Designing a nanobody against the phosphorylated adapter RNA export protein

An arginine, long and positively charged, reaches out from a helical face of our target, the phosphorylated adapter RNA export protein from Oscillochloridaceae, or possibly one domain of it. Glutamates and hydrophobic side chains share that face. Every structure and binding verdict here is a computed prediction, and nothing is measured.

Target: MRGSRQRDRRDREEQQRQAEIAQRQAVRKVRQTIEHIATTLGETEERQFAQITRVVEVCGVDESMSLLEETLQIEANGGMMTADGERRRSPGGAYMTLLKKRLKESGRKDDLKRII

Starting nanobody: QVQLVESGGGLVQAGGSLRLSCAASGSIIGLGINGWYRQAPGKQRELVAAIYITGSTEYADSVKGRFTLSRDNAKNTVYLQMNSLKPEDTAVYYCNVFHPRDYWGQGTQVTVSS

Modelled complex:
């Protein structure tokens, strides 16, 4: 049954190759997400971009994109007002407001400190 | 206008060590994702190591345990300590900074003789 053992070894080697490819692509996915969120929110200046970078790195791709989706829904429904009610927040301001609320409500003070 | 300058490459015997440095002309180290990539003849450029703004690191499997990435924000410099070098590590090594776009150095040659 030499073909069975050779097939099993080939399967393990292919799994190893796929894991190596996926690992190298992790940084690419993080970078793409940062660029997408920053561009979508208009947060492309140096300090703004660095803050988005921290959000994605601390919260992860899925959560940071979930926040973007929520922000875009708010923007489609008239936007978010400042606390004094006198003006509409920028899309980036709305994003950060939702982030702060989410992190505070879940008790993630350390995560918030790493971002803000 | 930011420029990245790599140094520390060269010829080394298998089992030897090299330390690569990447100095940025602007204060951008630590404001984005910093990394080292390499490209061997006839191959695509591949990630070697990355350090995130949070300080977390990521290494290619082929270099884990042998290479160490570090960052000195005050000196605006990123380092790659390469130990236990193998012939398959032979490549041009490129420094990269992602903030807000990709900045690349010109590359430094590392050649590991068997």

Numbering runs sequentially along each chain, without an antibody scheme. The binder approaches mainly through two of its loops, CDR2 and CDR3. Each variant is compared with the parent, the best design up to that point.

1. Q: How does changing tyrosine 52 to serine alter the modelled interaction? A: It is greatly diminished. In the parent, this CDR2 ring rests against target Glu57. Serine keeps a hydroxyl but little packing surface, and the variant has no reliable pose to inspect.

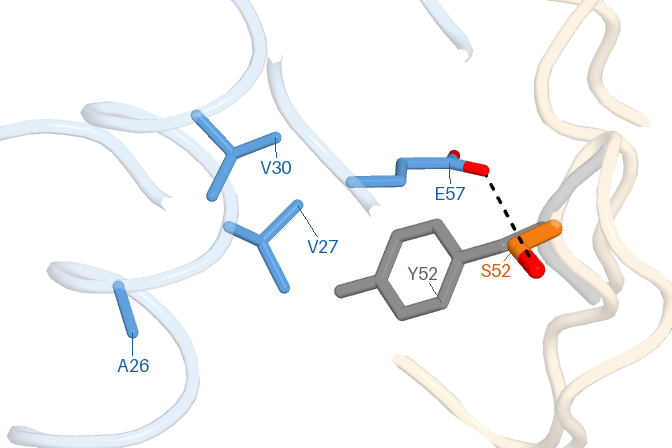
Tyrosine 52 to serine near target Val27, Val30 and Glu57, with the old side chain gray, the new one orange and target residues blue. The close-ups each come from a single predicted structure, whose polar contacts are dashed; the description keeps to bonds found in a majority of the models.

2. Q: Is the target predicted to be held more firmly with aspartate 102 changed to glycine? A: No, far less firmly. Asp102 in CDR3 forms a salt bridge with target Arg31. Glycine has no side chain to pair with it and makes the backbone more flexible, either of which may explain why no convincing complex emerges.

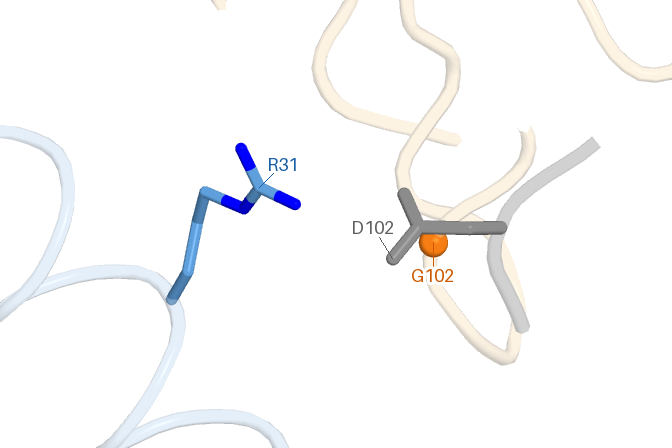
Aspartate 102 to glycine, beside target Arg31.

3. Q: After changing aspartate 102 to glutamate, how well should the nanobody bind? A: Probably far less well. The negative charge survives, one carbon farther out, yet the pose is again uncertain. The bridge to target Arg31 seems to depend on geometry as well as charge.

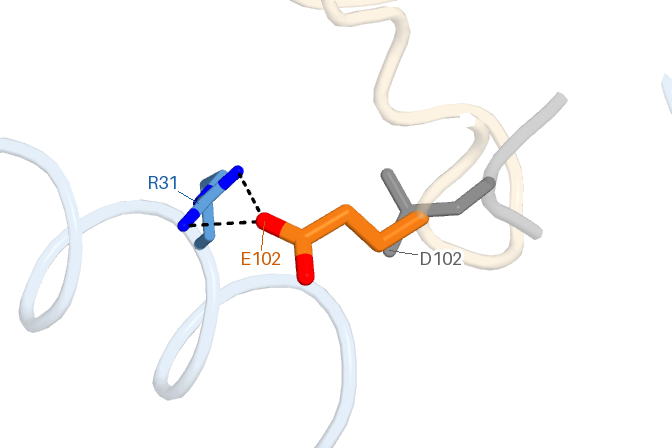
Aspartate 102 to glutamate, with target Arg31.

4. Q: What is the predicted effect of histidine 99 to leucine on binding? A: Negative, and strongly so. His99 in CDR3 lies against target Glu46, Phe49 and Ala50. Leucine might seem suited to the last two, but it cannot hydrogen bond, and the model finds no dependable placement for the binder.

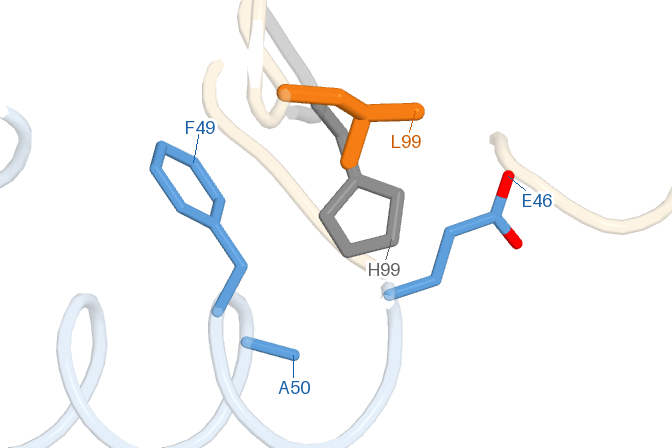
Histidine 99 to leucine, among target Glu46, Phe49 and Ala50.

5. Q: Does alanine 50 to glutamate make the modelled association less stable? A: No, stability is about the same. This CDR2 position goes from no steady contact to a salt bridge with target Arg31. Elsewhere, binder Gln44 gains a hydrogen bond to target Arg24, Leu47 shifts from target Val27 to Gln23, and Tyr59 loses its backbone bond to that glutamine. Gains and losses may cancel, and the starting design remains the parent.

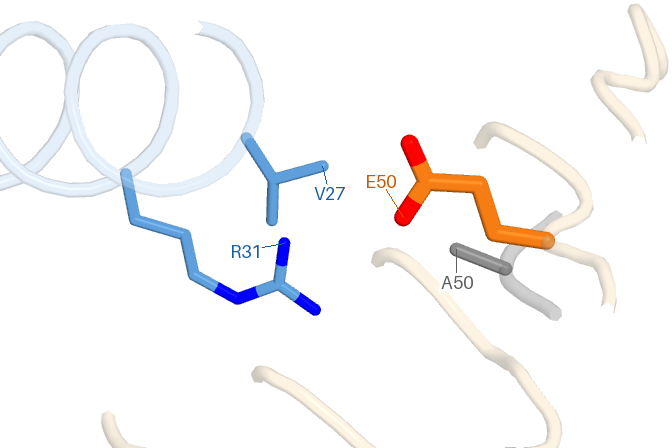
Alanine 50 to glutamate, near target Val27 and Arg31.

6. Q: What does phenylalanine 98 to tryptophan do to the predicted interaction? A: It weakens it. Phe98 in CDR3 nestles against target Arg31, Ile34 and Phe49. Tryptophan keeps all three and reaches Glu35 too, so lost packing here is no explanation. The larger ring may simply fit less comfortably.

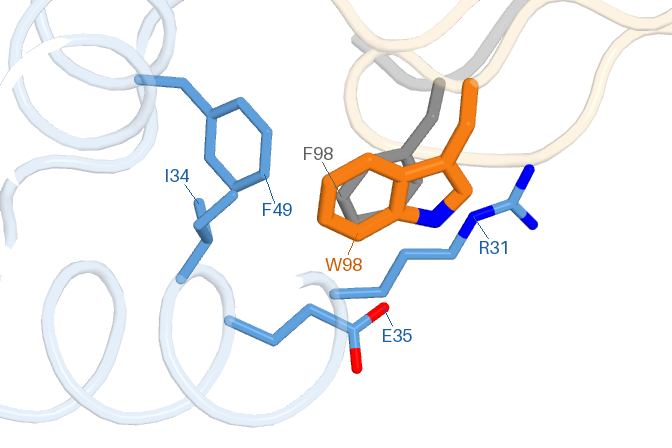
Phenylalanine 98 to tryptophan, with target Arg31, Ile34, Glu35 and Phe49.

7. Q: Does leucine 31 to arginine give a firmer predicted hold than the parent has? A: Yes, a firmer one. Both side chains at this CDR1 position only graze target Ala50, and binder Tyr59 loses its backbone bond to target Gln23, so the contacts do not account for the gain. This variant becomes the parent.

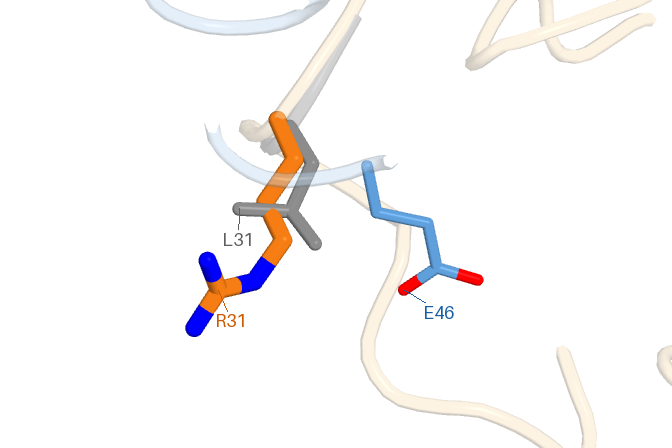
Leucine 31 to arginine in the binder, near target Glu46.

8. Q: How well is this parent expected to bind after changing tyrosine 52 to serine? A: Far less well. The ring now covers target Val27 as well as Glu57, and without it the pose is once more unreliable. The arginine in CDR1 does not compensate.

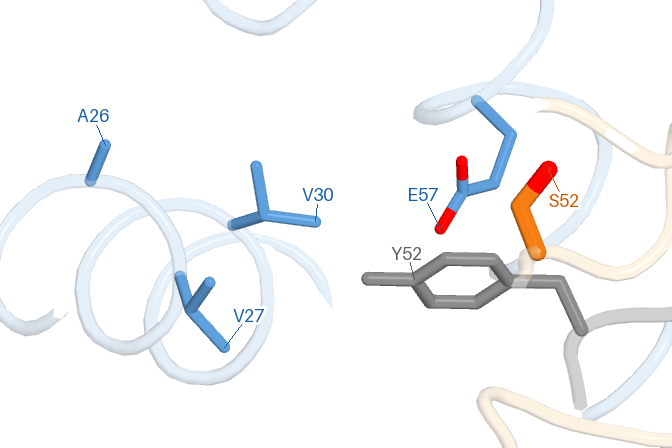
Tyrosine 52 to serine, with target Ala26, Val27, Val30 and Glu57.

9. Q: What, briefly, is the computed effect of histidine 99 to asparagine on binding? A: Strongly positive. Histidine in this parent touches target Glu46 and Ala50. Asparagine packs against Glu46 and Phe49 and hydrogen bonds to the backbone of Glu46, while binder Ile28 also comes to rest on that glutamate. A compact amide appears well sized to reach the backbone. This variant is the new parent, carrying both Arg31 and Asn99.

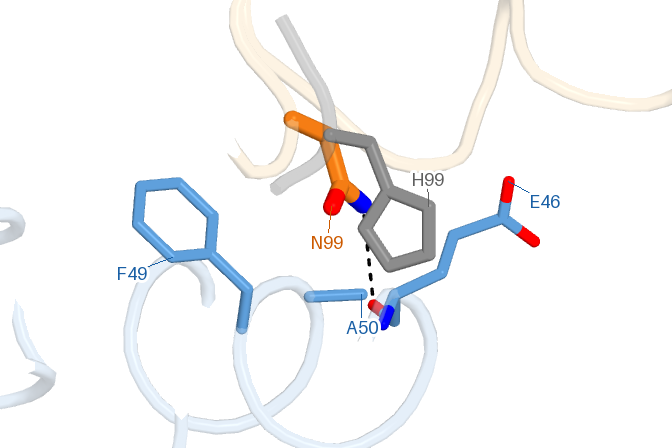
Histidine 99 to asparagine, beside target Glu46, Phe49 and Ala50.

10. Q: Is the association predicted to be less stable with phenylalanine 98 changed to aspartate? A: Yes, much less stable, with no trustworthy pose. Aspartate could in principle pair with target Arg31, but it gives up the ring that covers target Ile34 and Phe49. A charge probably sits poorly on that hydrophobic patch.

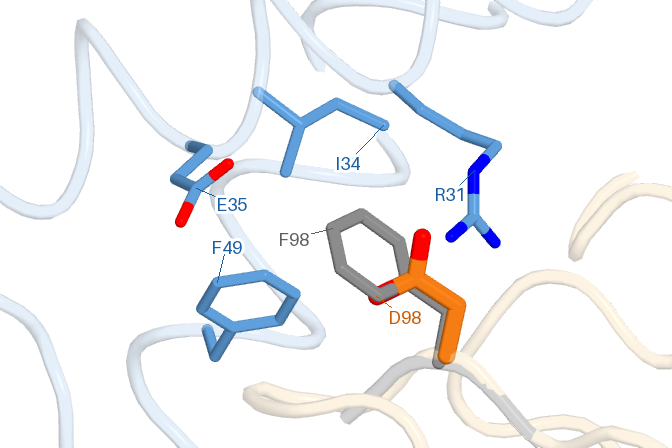
Phenylalanine 98 to aspartate, laid onto the earlier design's pose, with target Arg31, Ile34, Glu35 and Phe49.

11. Q: How does tyrosine 52 to alanine alter the computed interaction? A: It is sharply diminished. Tyrosine now spans target Val30 and Glu57, whereas alanine touches only the glutamate. Binder Leu47 and Glu58 both lose target Val27, and a new hydrogen bond from binder Tyr37 to target Arg31 does not make up the difference. The ring may help seat its neighbours.

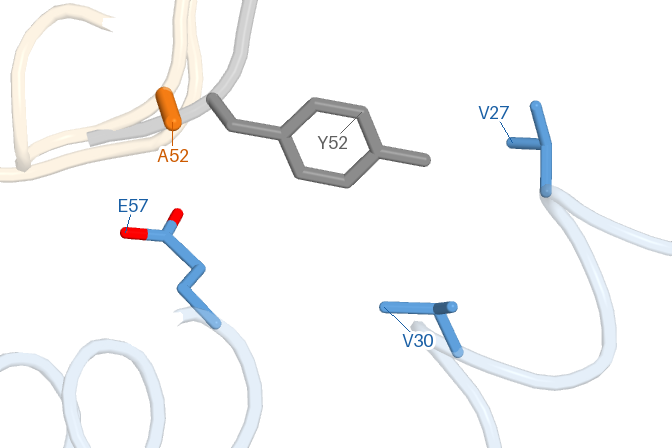
Tyrosine 52 to alanine, near target Val27, Val30 and Glu57.

12. Q: Would changing the binder's arginine 31 to glutamate hold the target more firmly? A: No, about as firmly, the model predicts. In this parent the arginine bridges to target Glu46 but lies near the like charge of target Arg47. Glutamate bridges to target Arg54 instead. With both charges on offer, either sign finds a partner, and the parent stands.

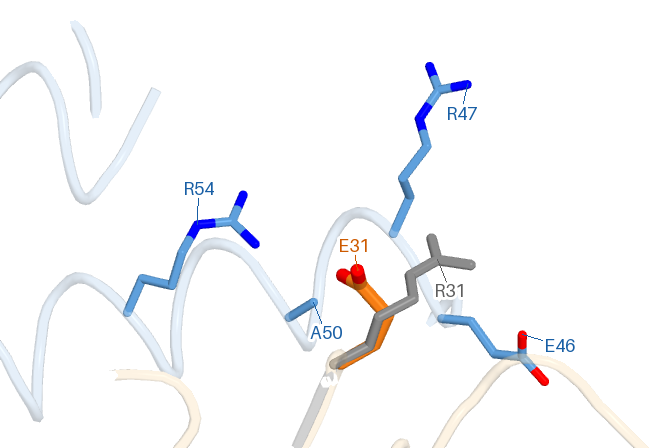
Binder arginine 31 to glutamate, with target Glu46, Arg47, Ala50 and Arg54.

13. Q: After asparagine 96 to aspartate, how well should the binder bind? A: Probably about as well as before. This CDR3 residue trades a hydrogen bond with target Arg31 for a salt bridge. That arginine already pairs with binder Asp102, so a second charge may add little. Asn96 stays.

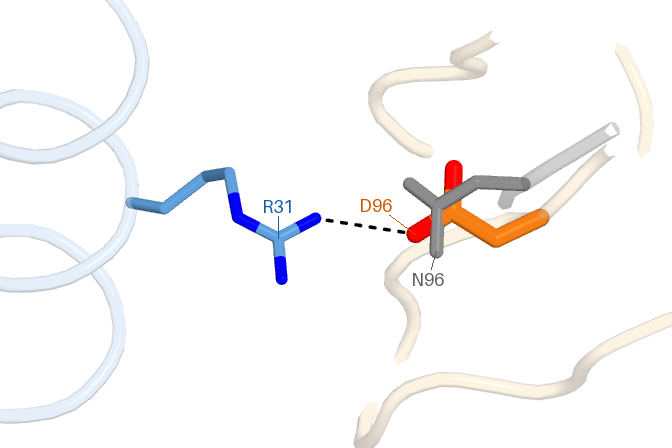
Asparagine 96 to aspartate, beside target Arg31.

14. Q: How does isoleucine 53 to methionine affect predicted binding? A: Neutral. At this CDR2 position, both pack against target Ala50, Thr53, Arg54 and Glu57 and keep a backbone hydrogen bond to Glu57. Binder Thr54 loses a hydrogen bond to that glutamate at no evident cost. Either hydrophobic shape seems to fit, and isoleucine is retained.

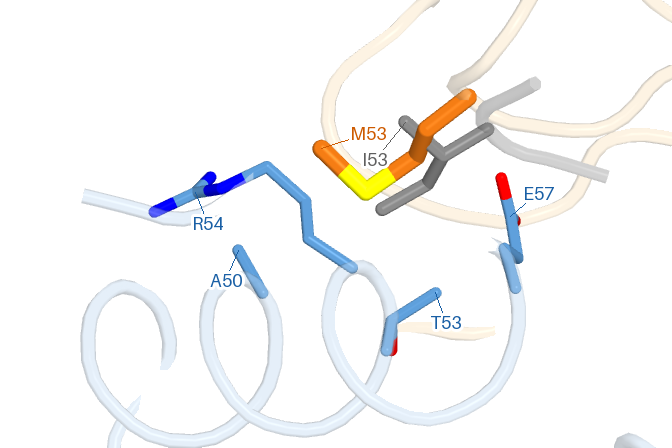
Isoleucine 53 to methionine, against target Ala50, Thr53, Arg54 and Glu57.

15. Q: Does asparagine 99 to phenylalanine destabilize the modelled association? A: Yes, greatly. The ring touches target Glu46, Phe49 and Ala50, but the hydrogen bond to the Glu46 backbone disappears, as does the packing of binder Ile28. Taken with leucine, this suggests that position 99 needs a well-placed polar group more than hydrophobic surface.

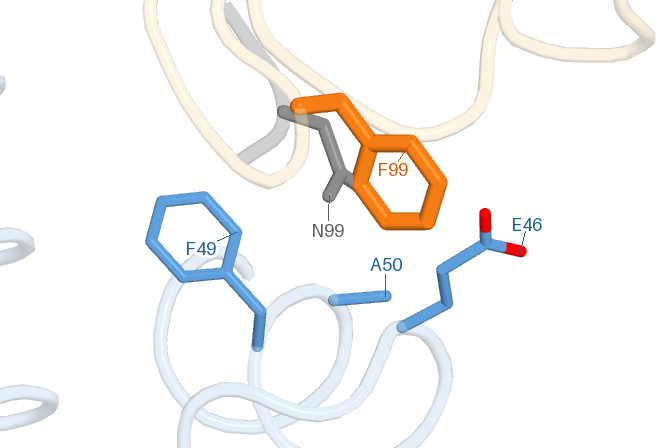
Asparagine 99 to phenylalanine, among target Glu46, Phe49 and Ala50.

16. Q: How does isoleucine 28 to glycine alter the predicted interaction? A: It leaves it essentially unaltered. Ile28 in CDR1 leans on target Glu46, which glycine scarcely brushes. Binder Ser27 picks up a hydrogen bond to the same glutamate, perhaps offsetting the loss. The parent is kept.

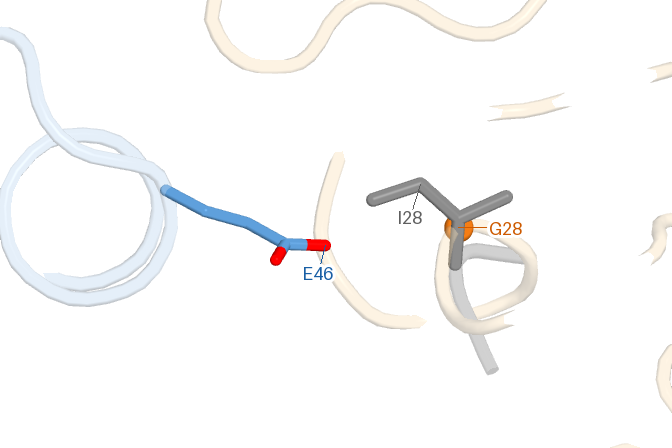
Isoleucine 28 to glycine, near target Glu46.

17. Q: With isoleucine 28 changed to asparagine, is the expected grip any firmer? A: No, it is about as firm. Packing on target Glu46 gives way to a backbone hydrogen bond, and binder Arg31 settles against target Arg47 and Ala50. This loop seems to have several equivalent arrangements, and Ile28 remains.

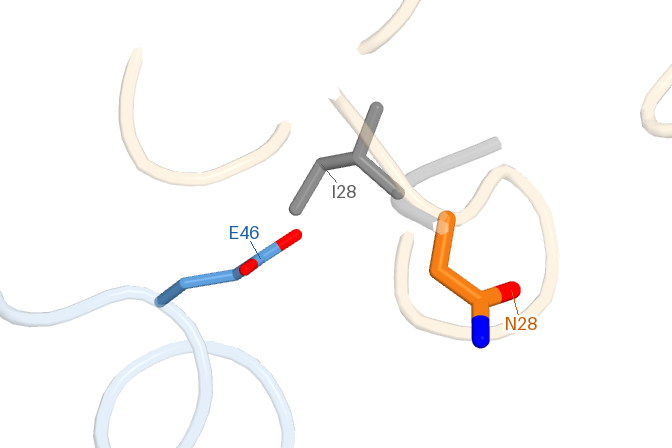
Isoleucine 28 to asparagine, beside target Glu46.

18. Q: After changing its arginine 31 to tyrosine, how well is the nanobody predicted to bind? A: About as well as the parent, which is kept. Tyrosine only skims target Ala50, giving up both the attraction to target Glu46 and the repulsion from target Arg47. Since glutamate serves equally, the earlier gain over leucine is hard to attribute to positive charge.

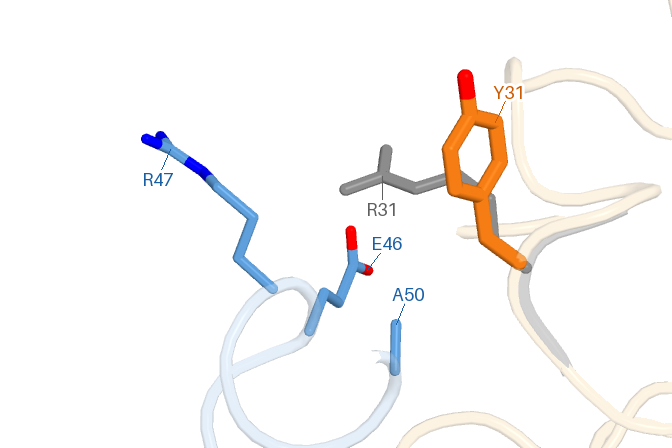
Binder arginine 31 to tyrosine, with target Glu46, Arg47 and Ala50.

19. Q: What, in short, is the modelled effect of tyrosine 52 to histidine on binding? A: Strongly negative. Histidine hydrogen bonds to target Glu57 and touches Val27, but leaves Val30. Binder Leu47, Ile53 and Ile28 lose their packing on target Val27, Thr53 and Glu46, respectively, though Ile33 and Pro100 gain contacts. As with serine and alanine, a smaller side chain seems unable to stand in for tyrosine.

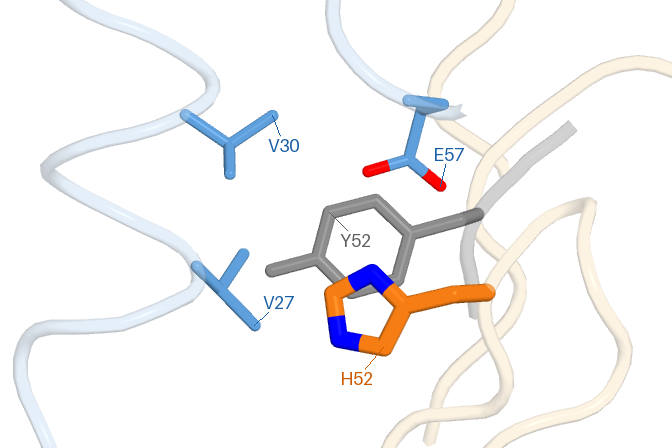
Tyrosine 52 to histidine, near target Val27, Val30 and Glu57.

The best design overall is variant 9, combining leucine 31 to arginine with histidine 99 to asparagine. Its interface is modelled with confidence, and its predicted binding is far better than that of the start.

Final nanobody: QVQLVESGGGLVQAGGSLRLSCAASGSIIGRGINGWYRQAPGKQRELVAAIYITGSTEYADSVKGRFTLSRDNAKNTVYLQMNSLKPEDTAVYYCNVFNPRDYWGQGTQVTVSS

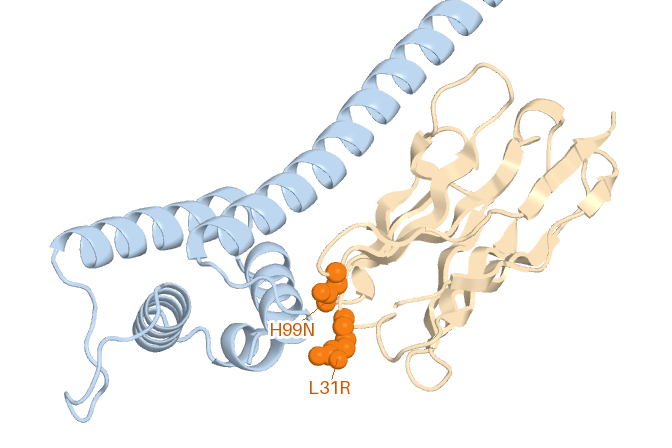
The whole final complex, with the target pale blue, the binder pale orange and the side chains that differ from the start as orange spheres.

What does this target want from a binder? In CDR3, the predictions favor phenylalanine at 98 against target Arg31, Ile34 and Phe49, a small amide at 99 to reach the backbone of target Glu46, and aspartate at 102 to pair with target Arg31. In CDR2 they favor tyrosine at 52 across target Val30 and Glu57, beside a hydrophobic residue at 53, where isoleucine and methionine both serve.

There is latitude at binder positions 28 and 96, and at 31, where arginine, glutamate and tyrosine perform alike. The predictions argue against shrinking Tyr52, enlarging or charging Phe98, putting a hydrophobic side chain at 99, and removing or lengthening the side chain of Asp102. Added salt bridges at 50 and 96 bring no computed gain, so precise fit appears to matter more than extra charge pairs.